Biochemist: The target is the surface-adhesin protein E-like domain-containing protein from Sphingopyxis sp. QXT-31.

Its sequence: MRAMMGMLAIAGAFGMAVPAMAQDWTFVTESDAGSVHYYDSASLKRSGGKVTFWSREDARNADVEDDYPLVSDALEEIDCAADKLRLIEIVDRDDQYQEVERFDFRSEVVWNAIAPNTVAASKRSAVCK

The starting nanobody, numbered sequentially: EVQLVESGGGLVQPGGSLRLSCAASGFTISGYPMSWVRQAPGKGLEWVSYIIERFGSINYADSVKGRFTISRDNSKNTLYLQMNSLRAEDTASYYCARLKSSPYTYDVWGQGTLVTVSS

The predicted pose of the binder on its target:
């Protein structure tokens, strides 16, 4: 009977190596003002009919006011069955993707209905499959 | 240079309605999370509602859900609070405020508008 202890320790360490982490910004839609919206398909986490993901708005070429955020990332959750969305966190970034401002909504769990013909509706269609 | 100016407060009977306005200058409200906050006489500040236009996110305190509606008109750079089915407990000074880092942290405040609900 071979000793498994040495092989298990080696296999366990290699077999439990950190999963490959990548951002994969997938196009969702462009707003009328010219903001381009994406979601990070590598960030998708599904549980109990809900999906959590990072989204991005790139407004650098949009018709918006000067104080409008250049890039915004948001951690969002969609309840696909209830057709509702909540916002968990926002990170506003400069044109070099550095954090300028952060908003944290984890102290409040608020679900909003997803209106038709909105960017939120396009995100729902992309992530609720 | 950044200002918020509330208006529309007044005396109203229980069950009545009022619409508060908050005119913003020096910044664009659609780019910022915005809130309504109130202070009843002799009491602390109570958050009422927020809106995050960029994400279509709206929230209300349980005490006002179903009776109050937050909205904005971006062409007028103005935030609104429609208050229906008013109760004596809604008597307060109402402030609009710009959120900074959380739903309860604010960096710009208006001067407030008084709402009195009384028979």
């Amino acid at each position: 009977m071979r000793a498994m202890m040495g092989m298990l320790a080696i296999a366990g360490a290699f077999g439990m190596a950190v999963p490959a982490m990548a951002q994969d910004w997938t196009f969702v839609t462009e707003s009328d003002a010219g903001s381009v919206h994406y979601y990070d398909s590598a960030s998708l986490k599904r549980s109990g009919g809900k999906v959590t993901f990072w989204s991005r708005e790139d407004a650098r070429n949009a018709d918006v006011e000067d104080d409008y955020p250049l890039v915004s990332d948001a951690l969002e959750e969609i309840d696909c069955a209830a057709d509702k969305l909540r916002l968990i966190e926002i990170v506003d970034r400069d044109d070099q993707y550095q954090e300028v401002e952060r908003f944290d909504f984890r102290s409040e769990v608020v679900w909003n209905a997803i209106a038709p013909n909105t960017v939120a509706a396009s995100k729902r269609s992309a992530v609720c499959k | 240079e950044v200002q918020l100016v509330e208006s529309g407060g007044g005396l109203v009977q229980p069950g009545g309605s009022l619409r508060l306005s908050c005119a913003a200058s020096g910044f664009t409200i659609s780019g910022y999370p915005m809130s309504w906050v109130r202070q009843a006489p002799g009491k602390g500040l109570e958050w009422v509602s927020y809106i995050i236009e960029r994400f279509g996110s709206i929230n209300y305190a349980d005490s006002v859900k179903g009776r109050f509606t937050i909205s904005r008109d971006n062409s007028k750079n103005t935030l609104y609070l429609q208050m229906n089915s008013l109760r004596a407990e809604d008597t307060a000074s109402y402030y609009c405020a710009r959120l900074k880092s959380s739903p309860y942290t604010y960096d710009v405040w208006g001067q407030g508008t008084l709402v009195t609900v009384s028979s």

Structural biologist: All structures and outcomes here are computed predictions, not measurements.

Biochemist: Is the S30N+F55L+Y104F variant a stronger binder than the starting design, or a weaker one?

Structural biologist: A far weaker one, by prediction. Originally, binder S30 grazes target Y68, F55 rests against target A74, L87 and I90, and Y104 hydrogen-bonds to target E108. Phenylalanine lacks tyrosine's hydroxyl, but the variant can't be placed reliably, and no single swap can be blamed.

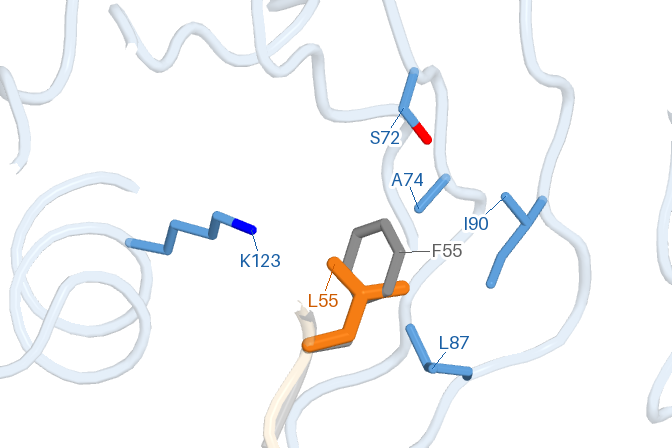
F55L near target A74, L87 and I90, with the old side chain gray, the new one orange and target residues blue. Dashes in these pictures mark polar contacts in a single prediction; some don't hold up in repeat predictions, and the text doesn't count them.

Biochemist: What's the likely effect of N59I?

Structural biologist: Likely a large loss in binding. N59, in CDR2, lies against target V110. Isoleucine might seem a good partner for valine, yet no dependable pose emerges, so that contact doesn't explain the loss.

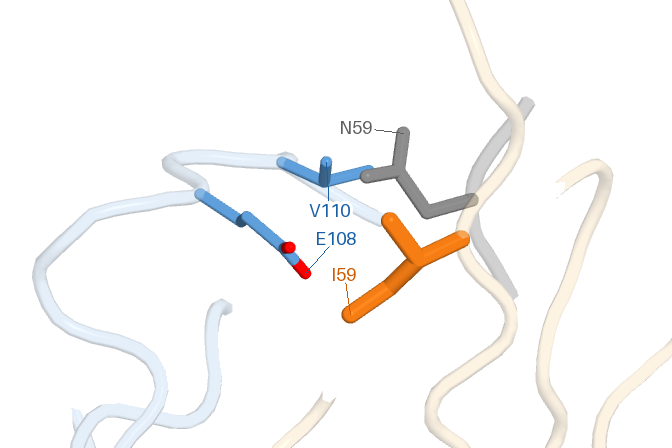
N59I beside target E108 and V110.

Biochemist: Evaluate R54V: better binder, worse, or equivalent?

Structural biologist: Much worse, as modelled, with no settled pose. In CDR2, R54 packs against target Y68, hydrogen-bonds to target S72 and forms a salt bridge with target D92. Short, nonpolar valine can supply neither polar interaction.

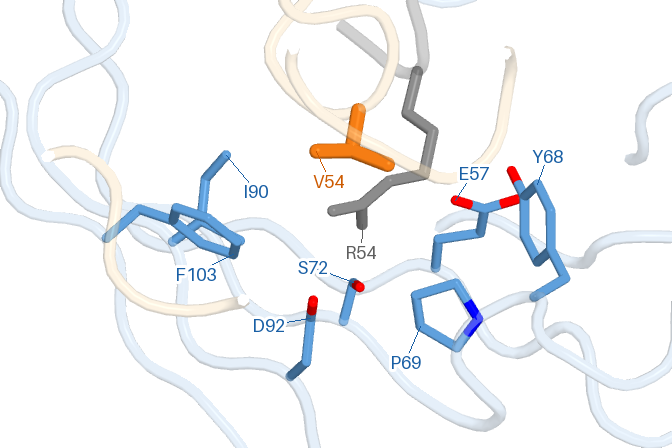
R54V laid onto the earlier pose, near target Y68, S72 and D92.

Biochemist: Would G56A help or hurt the interaction?

Structural biologist: It's predicted to help, and this variant becomes the incumbent. Both residues only brush target N112, so the contacts offer no explanation. Alanine may make CDR2 less flexible.

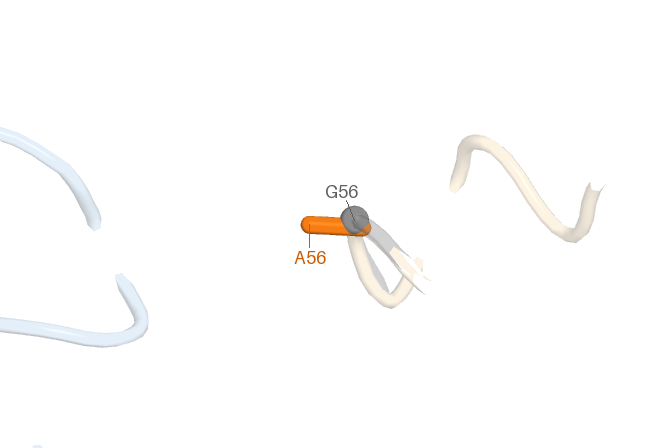
G56A, with no target residue close enough to draw.

Biochemist: Does S102L reduce affinity?

Structural biologist: Yes, predicted affinity falls sharply. S102, in CDR3, just grazes target D104. Leucine packs against target F105 and E108, and its backbone bonds to target D104 and S107. However, binder Y50 and P103 lose target F105, and binder S101 loses its backbone bond to D104. Target E101 gains a salt bridge with binder K100 but also a like-charged neighbour, binder D107. Leucine seems to displace more than it adds.

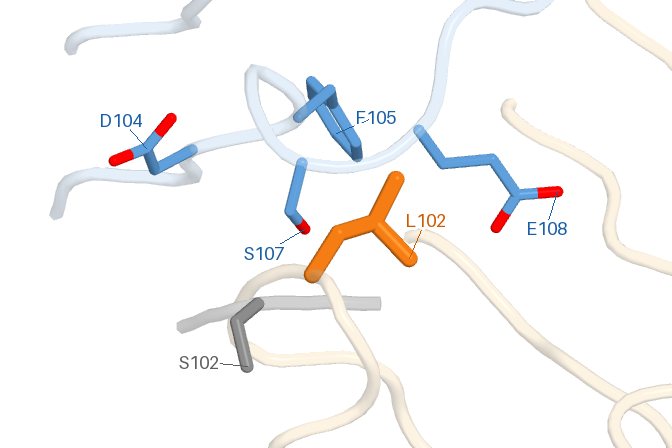
S102L with target D104, F105, S107 and E108.

Biochemist: Is the L99I variant stronger or weaker than the incumbent?

Structural biologist: Stronger in the prediction, so L99I joins G56A. At this CDR3 position, leucine packs against target F105, whereas isoleucine only skims target F103 and F105. Binder Y50 gains packing against target E108, so the benefit may be indirect.

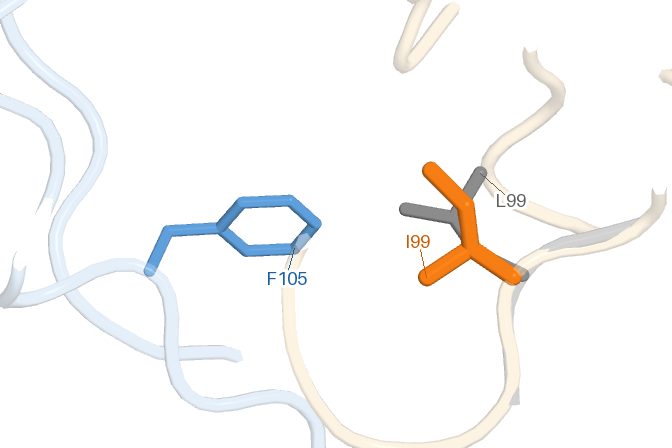
L99I beside target F105.

Biochemist: What's the likely effect of S57Y+K100I+S101K?

Structural biologist: Likely a loss in binding. S57 touches target L87, while tyrosine spreads over target L85, R86, L87, V110 and N112 and hydrogen-bonds to the V110 backbone. K101 keeps the backbone bond to target D104. But K100I removes the salt bridge to target E101, and binder Y50 loses target E108, which may outweigh the added packing.

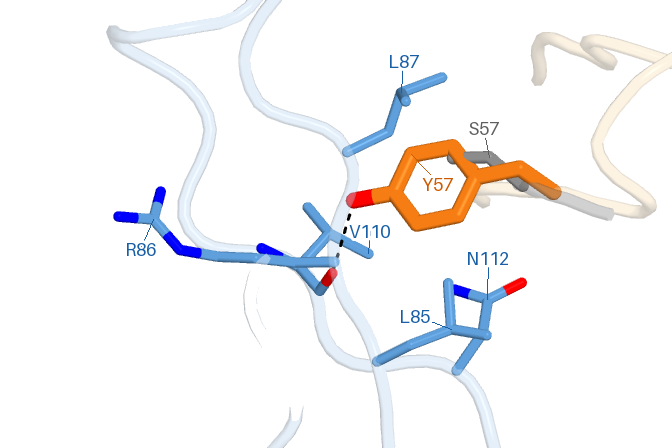
S57Y among target L85, R86, L87, V110 and N112.

Biochemist: Evaluate S102L now that I99 is present: better, worse, or equivalent?

Structural biologist: Again computed to be far worse. Serine's light touch on target D104 gives way to a complex with no trustworthy pose, so I99 doesn't rescue this swap.

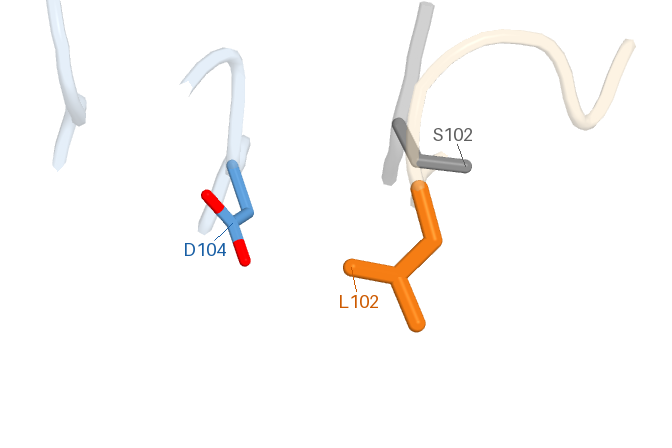
S102L laid onto the earlier pose, beside target D104.

Biochemist: Would I99W help or hurt?

Structural biologist: It's expected to hurt badly. Isoleucine skims target F103 and F105, but tryptophan finds no lasting contact, and the pose shifts. In CDR1, G31 and Y32 pick up target Y68, and Y32 bonds to the target E65 backbone, while T28 loses target E65 and D67. The bulky ring probably doesn't fit the original arrangement.

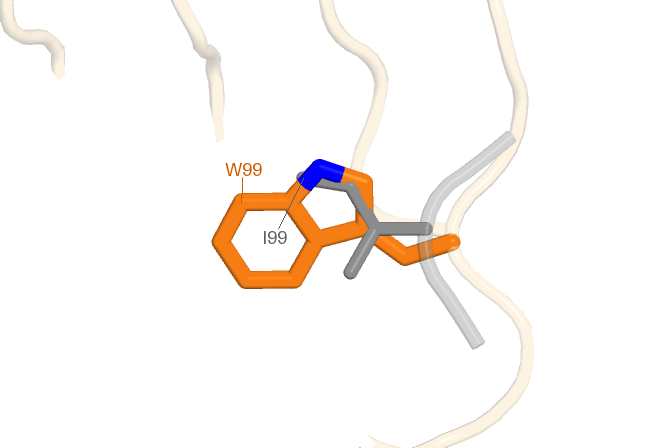
I99W, with the old binder laid onto the new pose and no target residue close enough to draw.

Biochemist: Does R54D+S102A+P103I reduce affinity?

Structural biologist: Yes, modelled affinity drops steeply, and the pose becomes uncertain. Aspartate would bring a negative charge toward target D92, arginine's former partner. This step also replaces P103, which lies against target F105 and E108, and the lightly engaged S102, so the causes can't be separated.

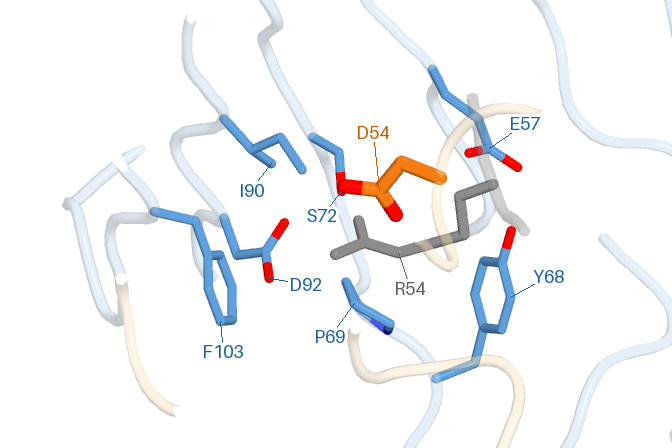
R54D laid onto the earlier pose, near target Y68, S72 and D92.

Biochemist: Which describes F27L+Y50S+Y104P: stronger than the incumbent, or weaker?

Structural biologist: Far weaker, by prediction. Y50S gives up packing against target F105 and E108, and Y104P loses the hydrogen bond to E108. Binder S57, S101 and P103 lose contacts too. L27 gains a backbone bond to target D67, and binder T28, Y32 and F55 add packing, apparently too little to compensate.

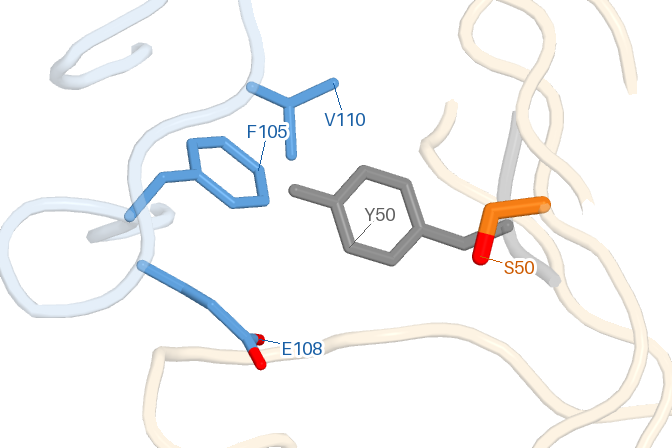
Y50S near target F105, E108 and V110.

Biochemist: What's the likely effect of Y32H+S101G+Y106F?

Structural biologist: Likely a gain in binding, and all three enter the incumbent. Y32H loses a faint touch on target E101, G101 keeps the backbone bond to target D104, and binder position 106 has no stable contact either way. The contacts don't explain the gain, and no swap can be credited alone.

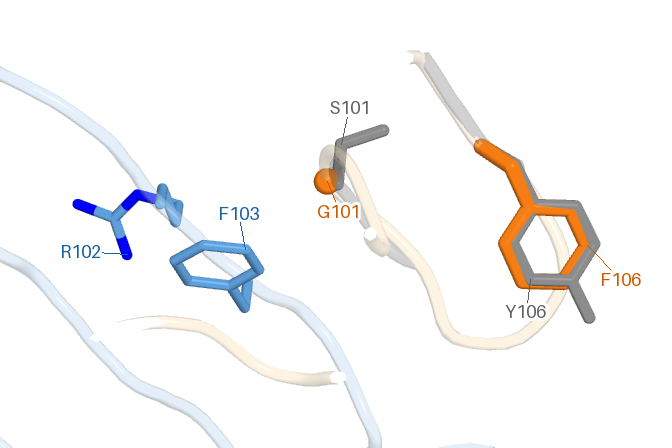
S101G and Y106F with target R102 and F103.

Biochemist: Evaluate S102R: better, worse, or equivalent?

Structural biologist: Much worse, as computed. Serine grazes target D104, whereas arginine packs against target F103 and forms a salt bridge with target D92, in a different pose. D92 is binder R54's partner in the incumbent, so the arginines may compete.

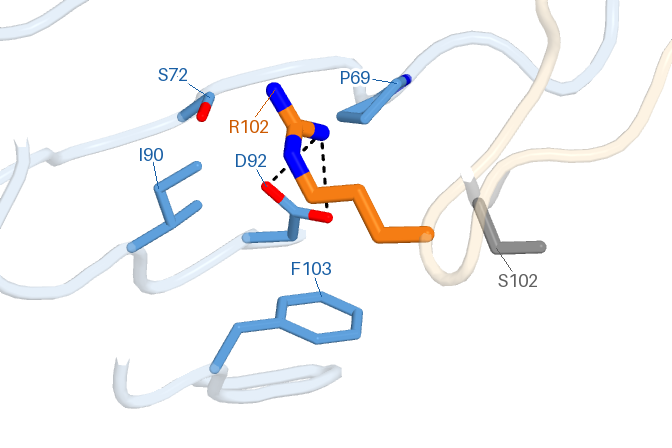
S102R near target D92 and F103, with the old binder laid onto the new pose.

Biochemist: Would F55T+N59L+I99F help or hurt?

Structural biologist: It's predicted to hurt greatly, leaving no reliable pose. Threonine removes the ring covering target A74, L87 and I90. Leucine can't make N59's current hydrogen bond to target E108, and phenylalanine adds bulk near target F103 and F105. Any of these could contribute.

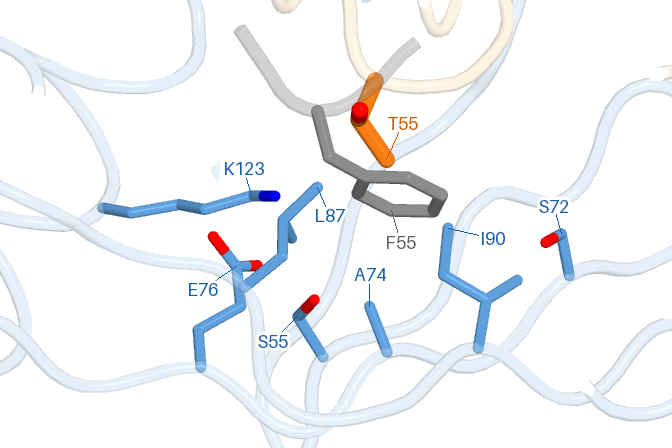
F55T near target A74, L87 and I90.

Biochemist: Does R54Y reduce affinity?

Structural biologist: Yes, the predicted reduction is large. Tyrosine keeps a hydrogen bond to target S72 and packs against target E57, but loses target Y68 and the D92 salt bridge. Binder Y50 also loses target E108. Size and hydrogen bonding apparently can't replace the charge.

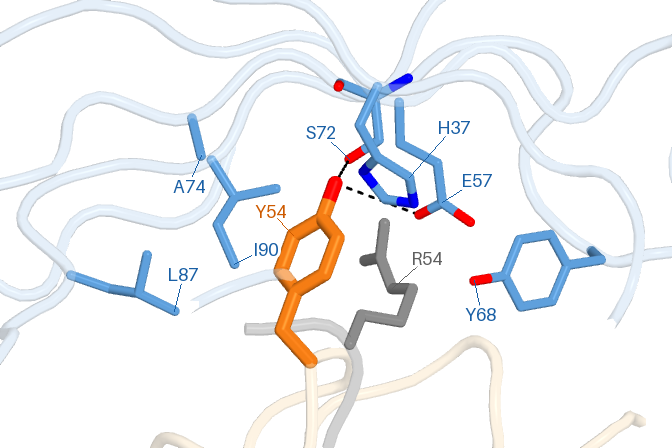
R54Y with target E57, Y68 and S72.

Biochemist: Is the I52T variant stronger or weaker?

Structural biologist: Far weaker as modelled, with no convincing placement. I52, in CDR2, sits against target L87 and F105. Smaller, polar threonine probably covers those hydrophobic side chains poorly.

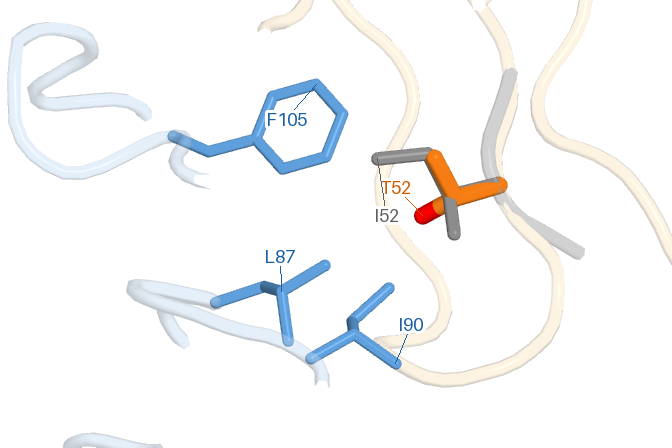
I52T laid onto the earlier pose, near target L87, I90 and F105.

Biochemist: What's the likely effect of R54S?

Structural biologist: Likely a large loss. Serine hydrogen-bonds to target Y68, but arginine's links to target S72 and D92 disappear, again suggesting that reach and charge matter.

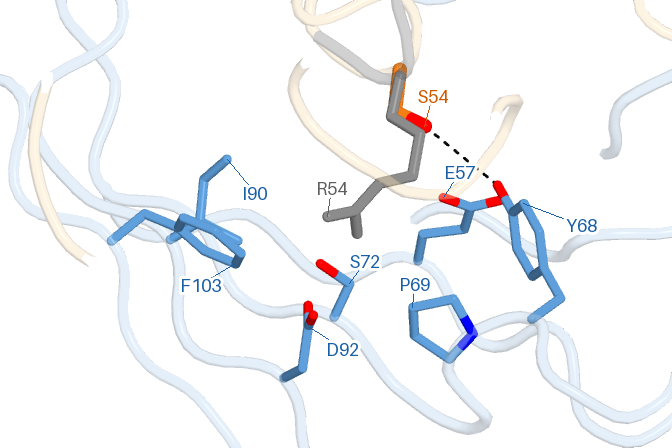
R54S near target Y68, S72 and D92.

Biochemist: Evaluate R54L+I99L+G101R: better, worse, or equivalent?

Structural biologist: Much worse by prediction, with the pose unresolved. This step removes the salt bridge to target D92, reverses the favorable L99I and adds a long side chain where the backbone pairs with target D104. Their separate effects are unknown.

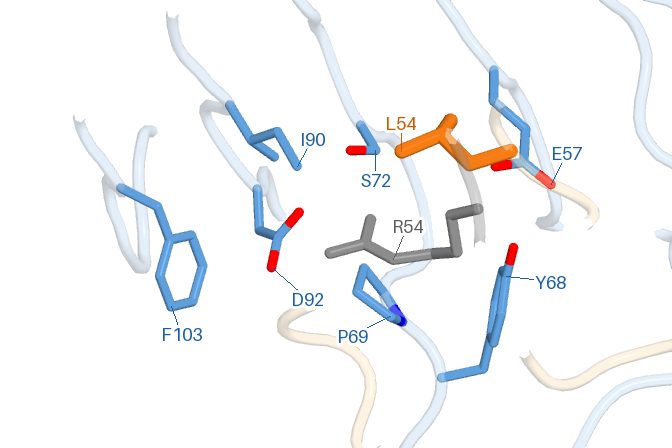
R54L near target Y68, S72 and D92.

Biochemist: Which design is best overall?

Structural biologist: The one carrying Y32H+G56A+L99I+S101G+Y106F. It's predicted to bind far better than the start, with a confidently modelled interface.

Its sequence: EVQLVESGGGLVQPGGSLRLSCAASGFTISGHPMSWVRQAPGKGLEWVSYIIERFASINYADSVKGRFTISRDNSKNTLYLQMNSLRAEDTASYYCARIKGSPYTFDVWGQGTLVTVSS

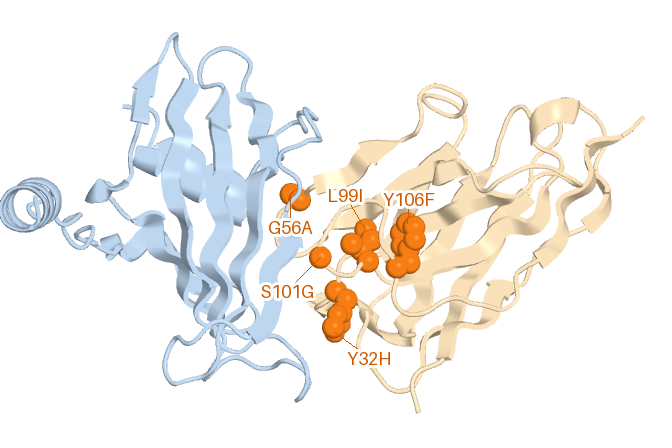
The final complex, with the target pale blue, the binder pale orange and side chains that differ from the start as orange spheres.

Biochemist: So what does this target want from a binder?

Structural biologist: In CDR2, the predictions favor arginine at 54, reaching target S72 and D92, and hydrophobic I52 and F55 over the patch around target L87. They favor N59, Y50, P103 and Y104 around target F105, E108 and V110, though among these four only N59 is swapped alone, and F55 never is. Binder T28 hydrogen-bonds to target D67, K100 pairs with target E101, and the backbones of I58 and G101 bond to target N112 and D104, respectively.

The favored changes are subtle ones: alanine at 56, isoleucine at 99, and H32, G101 and F106 as a group. The predictions argue against replacing R54, making 52 polar or 59 hydrophobic, and adding bulk at 99 or 102. New contacts don't pay here when they displace established ones.